# Nanobody swaps against a ribonuclease P protein

The site on the ribonuclease P protein component from Eubacteriales posed a mixed chemical problem: a binder had to accommodate positively charged lysines and arginines alongside polar groups and exposed hydrophobic side chains.

Target: MQKKYLIKKNSDYRKVYNKGISLSNRYTVIFVYKNNLNLKRLGFSVSKKIGKAVRRNFVRRRMKEICRLNKDWFLNGYDYIFIARKGIDEISYKALKNGMEKLAYRISKHITRET

Starting nanobody: EVQLVESGGGLVQAGGSLRLSCAASGSPLSTFGNRWYRQAPGKQRELVASIFIGGTTYYVDSVKGRFTISRDNAENTLYLQMNSLKPEDTAVYYCWDFDKDYGAEMYWGQGTQVTVSS

Co-folded model of the target and the binder:
């Protein structure tokens, strides 16, 4: 995934966490907040409860790849953060992808209703 | 596991004030972030105010200048001071705690009713 589509600064993460709309399913949490850019940007967070660094990096890379291949799920002008929940390392790629897709559509519906 | 109990709701005249409390038990409130949400009849639950680690706060526009979120770590309690109340503020108010670093668990209180009469 190109660097321009990634949230880099901790202050930008904190802004989304503090001000953003949030939804969750069993394995992931999503936060979203407007940005002042003509881009969609993505962030990923994996809790230490998921496991050791190798396992956390596996989960992070898998979420990144799903989003890289499915950028049309996301609206330009918004920062999206996916947070991994307990058990996410034990489900299939397909199950994770389907769950993330449903969350992305649900949260985009919230955004468009507010405009 | 944290349990959250809201209190301080009730019936109040427009222009009045209420202070909501959210007492945490079983575990401390997380250090990451806390929010108040509200849900009016027939509407979706909406964010009202947030307090983030380090004390940074956020308010939705409809409550700015009227509502104040705060946290008392010694009493393990989250507060919402609501001033200049309007009938539009009528809702069930929910306390929310997010434990980002320990499994990304979200904890909700059961809610407290706030009713503002004209």
């Amino acid at each position: 995934m190109q660097k321009k589509y990634l949230i880099k600064k901790n202050s930008d993460y904190r802004k989304v966490y503090n001000k953003g709309i949030s939804l969750s399913n069993r394995y992931t949490v999503i936060f979203v907040y407007k940005n002042n850019l003509n881009l969609k940007r993505l962030g990923f967070s994996v809790s230490k409860k998921i496991g050791k660094a190798v396992r956390r990096n596996f989960v992070r890379r898998r979420m990144k790849e799903i989003c890289r291949l499915n950028k049309d799920w996301f609206l330009n002008g918004y920062d999206y953060i996916f947070i991994a929940r307990k058990g996410i390392d034990e489900i299939s790629y397909k199950a994770l992808k389907n769950g993330m897709e449903k969350l992305a559509y649900r949260i985009s519906k919230h955004i468009t209703r507010e405009t | 596991e944290v349990q959250l109990v809201e209190s301080g709701g009730g019936l109040v005249q427009a222009g009045g004030s209420l202070r909501l409390s959210c007492a945490a038990s079983g575990s401390p409130l997380s250090t990451f972030g806390n929010r108040w949400y509200r849900q009016a009849p027939g509407k979706q639950r909406e964010l009202v105010a947030s307090i983030f680690i380090g004390g940074t706060t956020y308010y939705v526009d409809s409550v700015k200048g009227r509502f104040t979120i705060s946290r008392d770590n010694a009493e393990n309690t989250l507060y919402l001071q609501m001033n200049s109340l309007k009938p539009e503020d009528t809702a069930v108010y929910y306390c929310w705690d997010f434990d980002k670093d320990y499994g990304a668990e979200m904890y909700w209180g059961q809610g407290t009713q706030v009713t503002v009469s004209s």

All structures and effects on binding came from a model's predictions, not from measurement. Numbering runs sequentially along each chain, without an antibody scheme. Each design was made from, and compared with, the baseline, meaning the best design up to that point. Swaps always refer to the nanobody.

## Tyr58Phe, Phe98Met and Glu105Gly

Together, these swaps were predicted to be very harmful. In the baseline, CDR2's Tyr58 lay against target Lys19, while in CDR3 Phe98 touched target Phe31 and Ile83, and Glu105 formed a salt bridge with target Arg85. Glycine could not supply that charge, but the model found no reliable placement, leaving the cause unresolved.

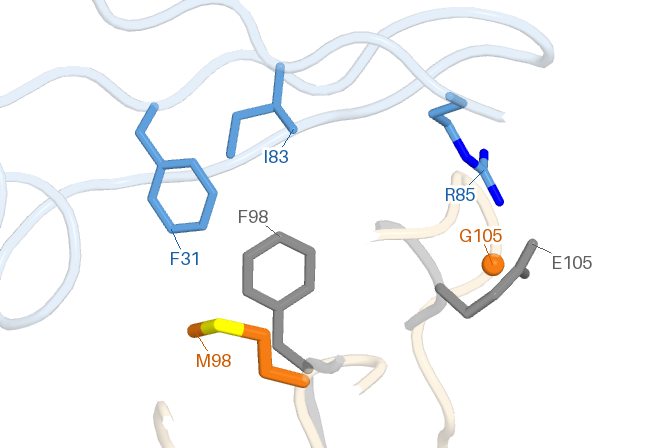
Phe98Met and Glu105Gly overlaid on the baseline pose near target Phe31, Ile83 and Arg85, with old side chains gray, new ones orange and target residues blue. The close-ups each come from a single predicted structure, whose polar contacts are dashed; some don't hold up in repeat predictions, and the text doesn't count them.

## Phe52Leu and Glu105Asp

This pair gave a better predicted binder and became the baseline. In CDR2, Leu52 kept the phenylalanine's contacts with target Arg14 and Asn18 but not Tyr17. The shorter Asp105 preserved the salt bridge to target Arg85. New hydrogen bonds joined Ser50 to target Asn18 and the Ile53 backbone to target Arg14, suggesting that CDR2 sat more snugly.

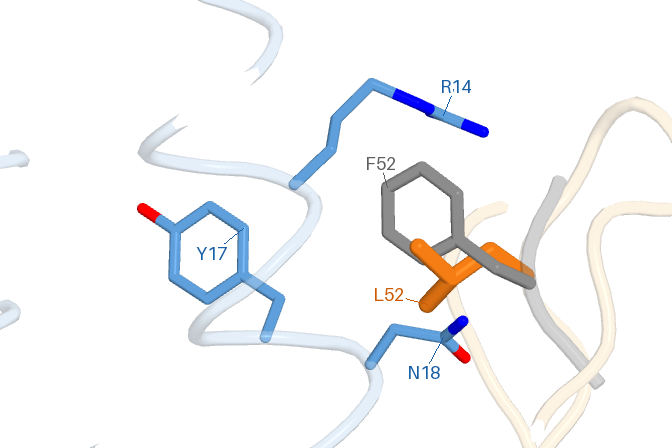
Phe52Leu beside target Arg14, Tyr17 and Asn18.

## Ile53Ser

Ile53Ser, in CDR2, was a predicted gain and was carried forward. Both residues bonded to target Arg14 through their backbone, so the contacts did not explain the improvement. A small polar side chain may simply have suited this charged neighborhood.

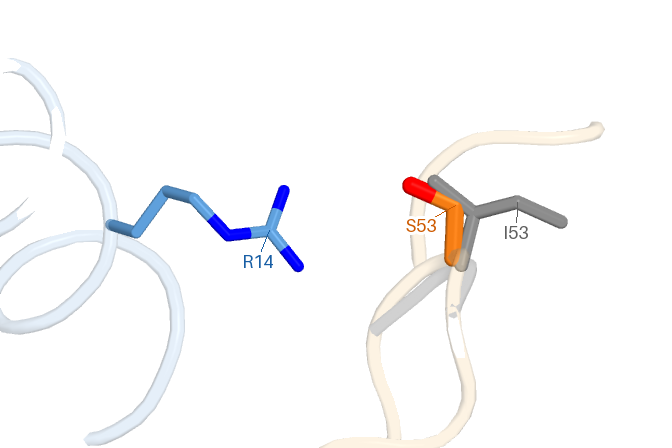
Ile53Ser beside target Arg14.

## Gly33Leu, Tyr102Ser and Gly103Ala

The model rated this design more likely to bind, and all three swaps were kept. In CDR1, where glycine had made no stable contact, Leu33 rested against target Tyr17 and Phe31, plausibly covering their hydrophobic rings. In CDR3, Ser102 traded the tyrosine's packing and backbone bond with target Lys49 for a backbone bond to target Ser47. Ala103, like the glycine, only grazed the target. The Ser53 side chain gained a hydrogen bond to target Arg14, while Ser50 lost its recently added one to Asn18. No single swap could be credited.

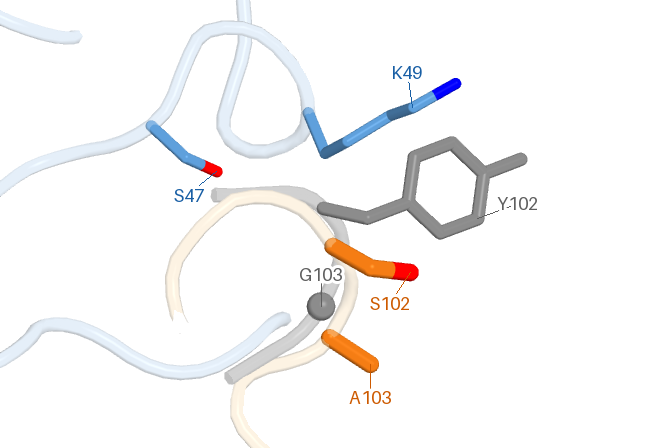
Gly103Ala and Tyr102Ser near target Ser47 and Lys49.

## Ser50Asp and Ser102His

A large predicted loss followed these swaps, and the baseline stood. Ser50, in CDR2, had hydrogen-bonded to the backbone of target Asn18, and Ser102 to target Ser47. Aspartate would be a poor partner for a backbone carbonyl, though without a dependable pose that explanation remained tentative.

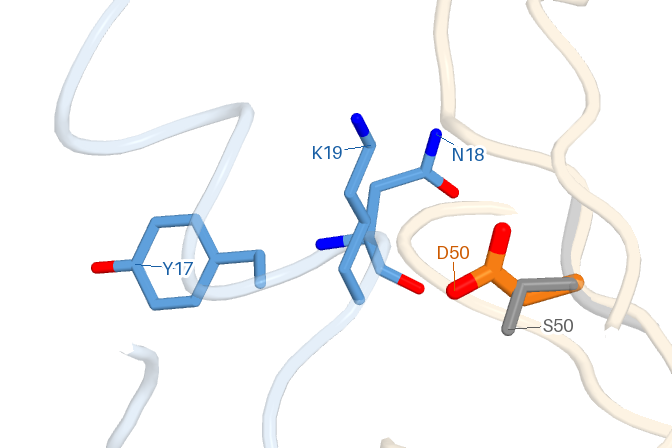
Ser50Asp overlaid on the baseline pose near target Tyr17, Asn18 and Lys19.

## Phe32Met and Ser102Phe

This design was a much poorer predicted binder and was dropped. CDR1's Phe32 had leaned on target Tyr17, whereas the flexible Met32 found no lasting partner. Phe102 touched target Lys49 but gave up the backbone bond to Ser47. Ser53 also lost its hold on target Arg14, so the disturbance reached CDR2.

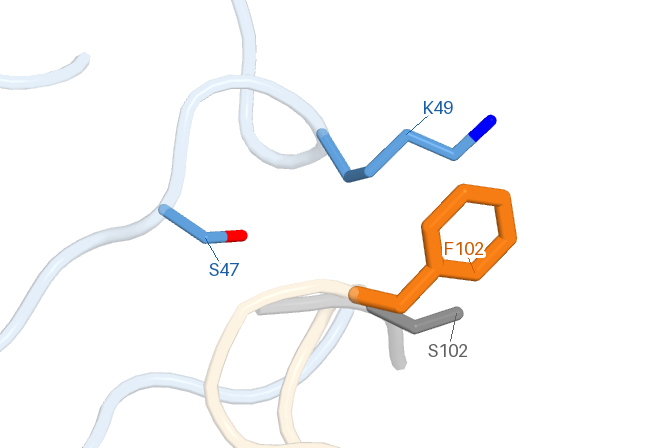
Ser102Phe near target Ser47 and Lys49.

## Asp101Tyr and Ala104Gln

These CDR3 swaps were predicted to be helpful and entered the baseline. Tyr101 settled against target Ser47, which aspartate had only brushed. Gln104 made no consistent contact, surrendering the alanine's packing and backbone bond with target Arg85. Meanwhile the nanobody's Lys100 gained hydrogen bonds to target Tyr17 and Ser45 and, through its backbone, Ser47. The benefit may have come from reseating the loop.

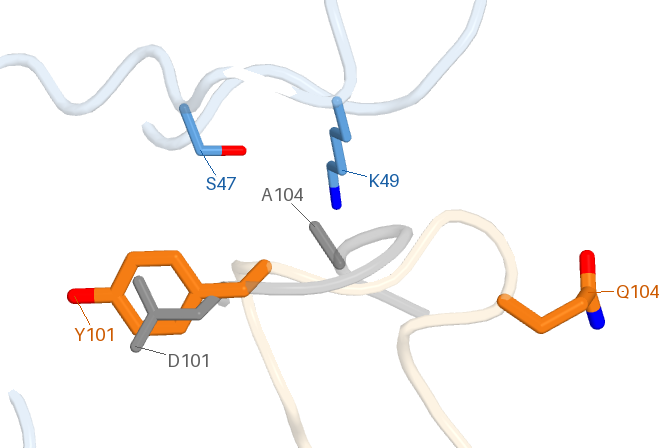
Ala104Gln and Asp101Tyr near target Ser47 and Lys49, with the old binder overlaid on the new pose.

## Phe32Ser and Phe98Leu

With these swaps the nanobody was far less likely to bind, by the model, and neither was kept. Phe32 had met target Tyr17, and Phe98 had covered target Val29, Phe31 and Ile83. Smaller side chains probably offered too little hydrophobic surface, although no trustworthy pose emerged to show it.

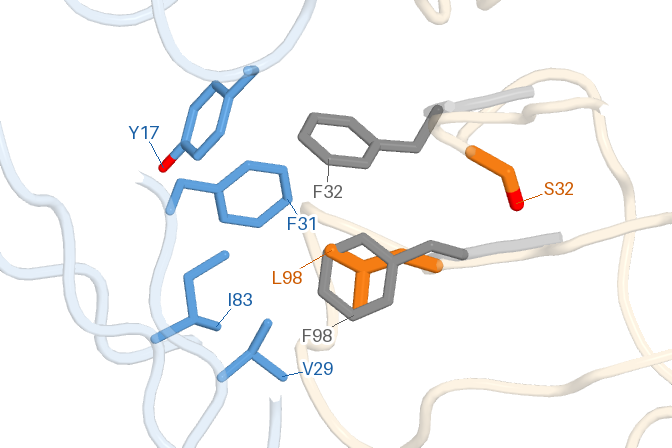
Phe98Leu and Phe32Ser near target Tyr17, Val29, Phe31 and Ile83.

## Arg35Trp and Ser53Tyr

The combination was predicted to be strongly harmful and was discarded. CDR1's Arg35 had hydrogen-bonded to the backbone of target Tyr17 and Gly20, and Ser53 to target Arg14. Bulky rings were unlikely to reproduce that geometry, but the model could not place this design with confidence.

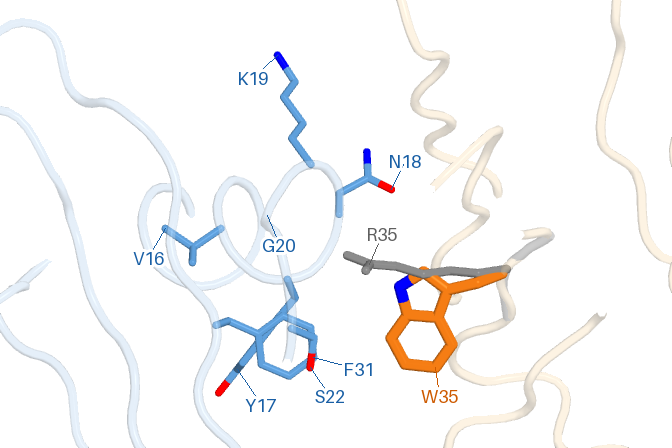
Arg35Trp overlaid on the baseline pose near target Tyr17, Asn18 and Gly20.

## Phe32Met and Leu52Ile

These swaps produced a large predicted loss, leaving the baseline unchanged. Met32 again failed to replace the ring contact with target Tyr17. Ile52 retained leucine's contacts with target Arg14 and Asn18, although CDR2's Thr57 lost its backbone bond to Asn18. The recurrence cast suspicion on Phe32Met without isolating it.

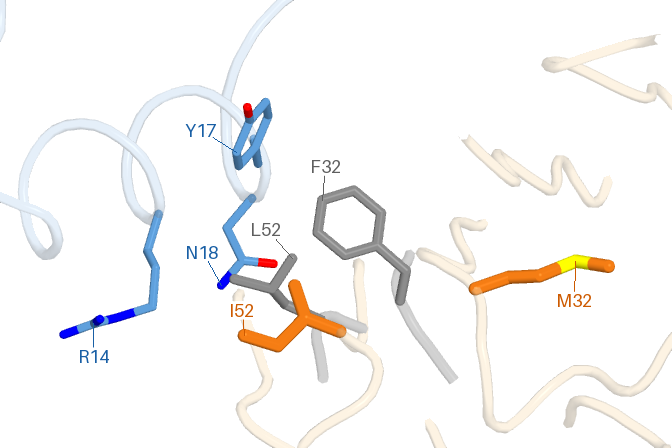
Leu52Ile and Phe32Met near target Arg14, Tyr17 and Asn18.

## Lys100Tyr

Lys100Tyr made a much poorer predicted binder and was not retained. This CDR3 lysine had lain along target Tyr17 and Ile83, hydrogen-bonded to Tyr17 and Ser45, and made backbone bonds to Ser47 and Lys49. Tyrosine kept Ser45 and Ile83 and leaned on Ser47, but lost Tyr17 and the backbone bonds. Contacts from the nanobody's Thr57, Tyr101 and Ser102 also went, and Gln104's new ones with target Arg85 and Lys86 did not compensate. A flexible chain with a polar tip apparently fitted better than a ring.

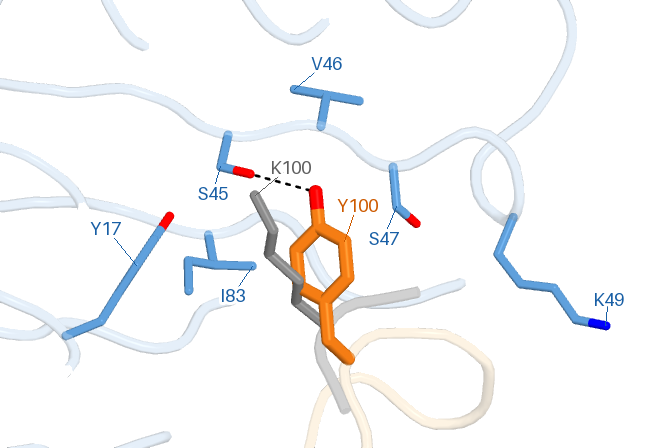
Lys100Tyr among target Tyr17, Ser45, Ser47, Lys49 and Ile83.

## Leu52Ala and Tyr58Glu

This CDR2 pair was predicted to be harmful and was set aside. Ala52 lost target Arg14 and scarcely reached Asn18. Glu58 still touched target Lys19, without forming a salt bridge, but lost the tyrosine's contact with Asn18. Ser50 and Ser53 lost their hydrogen bonds too, suggesting that the larger side chains had braced the loop.

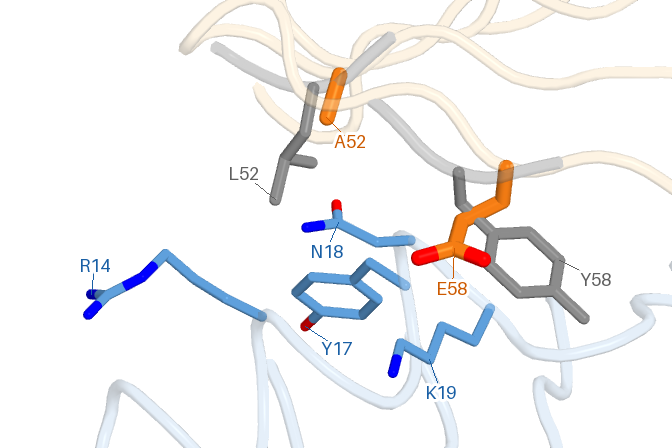
Tyr58Glu and Leu52Ala near target Arg14, Asn18 and Lys19.

## Ser50Ile

Ser50Ile left the nanobody far less likely to bind in the model, so serine stayed. Isoleucine added bulk and lacked the hydroxyl that had bonded to the backbone of target Asn18. No convincing pose was found, but this and the earlier aspartate design were consistent with a need for a small hydrogen-bond donor.

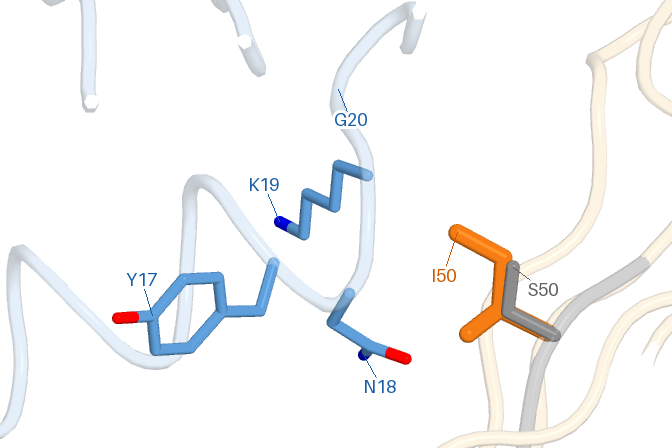
Ser50Ile overlaid on the baseline pose near target Tyr17, Asn18, Lys19 and Gly20.

## Asp105Glu

Restoring glutamate was a large predicted loss, and aspartate remained. Asp105 had by now bridged target Lys49 and Arg85, while Glu105 engaged only Arg85. Gln104 gained contacts with target Ser47 and Arg85, but Lys100 lost bonds to Tyr17 and Ser47, and Thr57 to Asn18. With charge unchanged, the extra methylene probably shifted CDR3.

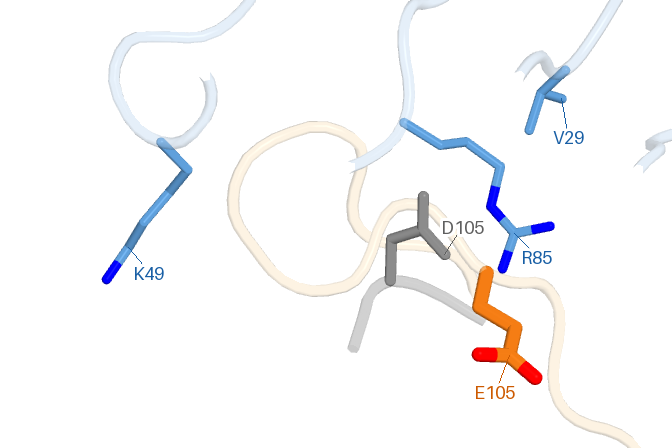
Asp105Glu near target Val29, Lys49 and Arg85.

## Leu33Ile

This swap was predicted to be very harmful and was not adopted. Leucine had nestled against target Tyr17 and Phe31, whereas isoleucine only skimmed Tyr17 and Asn18. Ser53 and Thr57 lost their hydrogen bonds, despite new contacts from Gln104 and Met106. Branching nearer the backbone seemed to spoil the fit.

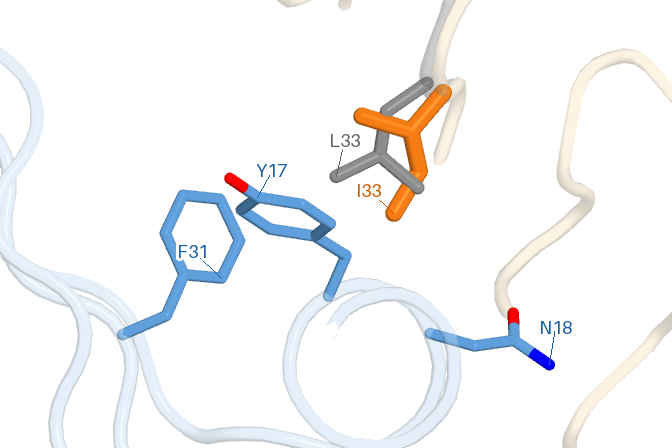
Leu33Ile near target Tyr17, Asn18 and Phe31.

## Thr57Tyr

Thr57Tyr, in CDR2, gave a far poorer predicted binder and was left out. The backbone bond to target Asn18 dwindled to a glancing contact, and Tyr101 left target Ser47, although Thr56 gained a bond to target Arg14. The larger side chain may have displaced the backbone.

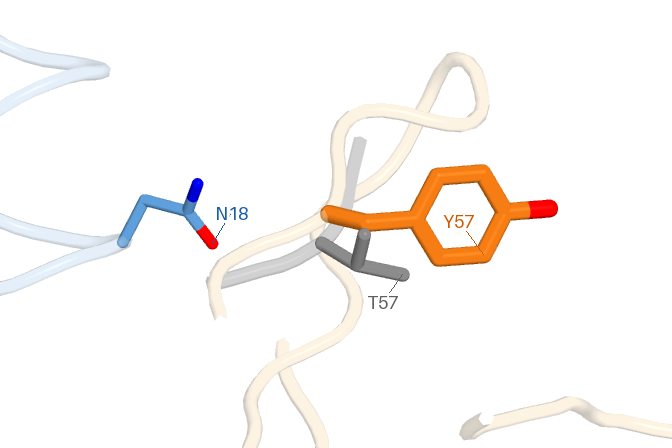
Thr57Tyr beside target Asn18.

## What the predictions favored

The best design carried Gly33Leu, Phe52Leu, Ile53Ser, Asp101Tyr, Tyr102Ser, Gly103Ala, Ala104Gln and Glu105Asp. It was a far better predicted binder than the start, with a confidently modelled interface.

Best design: EVQLVESGGGLVQAGGSLRLSCAASGSPLSTFLNRWYRQAPGKQRELVASILSGGTTYYVDSVKGRFTISRDNAENTLYLQMNSLKPEDTAVYYCWDFDKYSAQDMYWGQGTQVTVSS

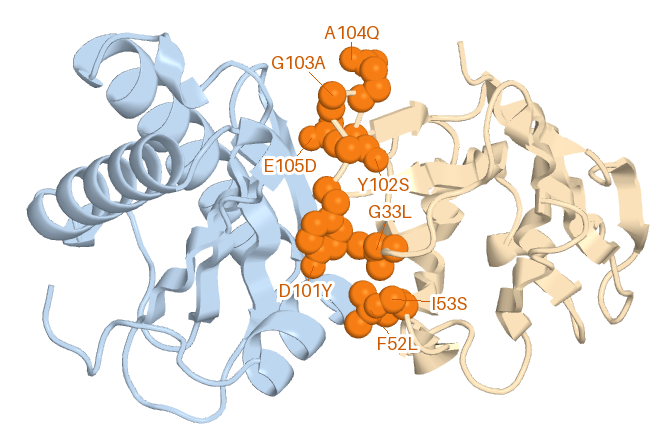
The final complex, with the target pale blue, the nanobody pale orange and side chains differing from the start as orange spheres.

The predictions favored hydrophobic cover for target Tyr17, Val29, Phe31 and Ile83, supplied by the nanobody's Phe32, Leu33, Phe98 and Met106. Along the target's Arg14 to Gly20 stretch, they favored hydrogen bonds from Arg35, the small Ser50 and Ser53, and the Thr57 backbone, with Leu52 and Tyr58 packed alongside. In CDR3 they favored a long, polar-tipped Lys100 reaching target Tyr17 and Ser45, and a short acid at 105 between target Lys49 and Arg85.

Single swaps argued against isoleucine at nanobody positions 33 and 50, tyrosine at 57 and 100, and glutamate at 105. Combined swaps suggested, less firmly, avoiding the loss of rings at 32 and 98 or their introduction at 35, 53 and 102. Even where charge or hydrophobicity was preserved, side-chain length and branching mattered to the model.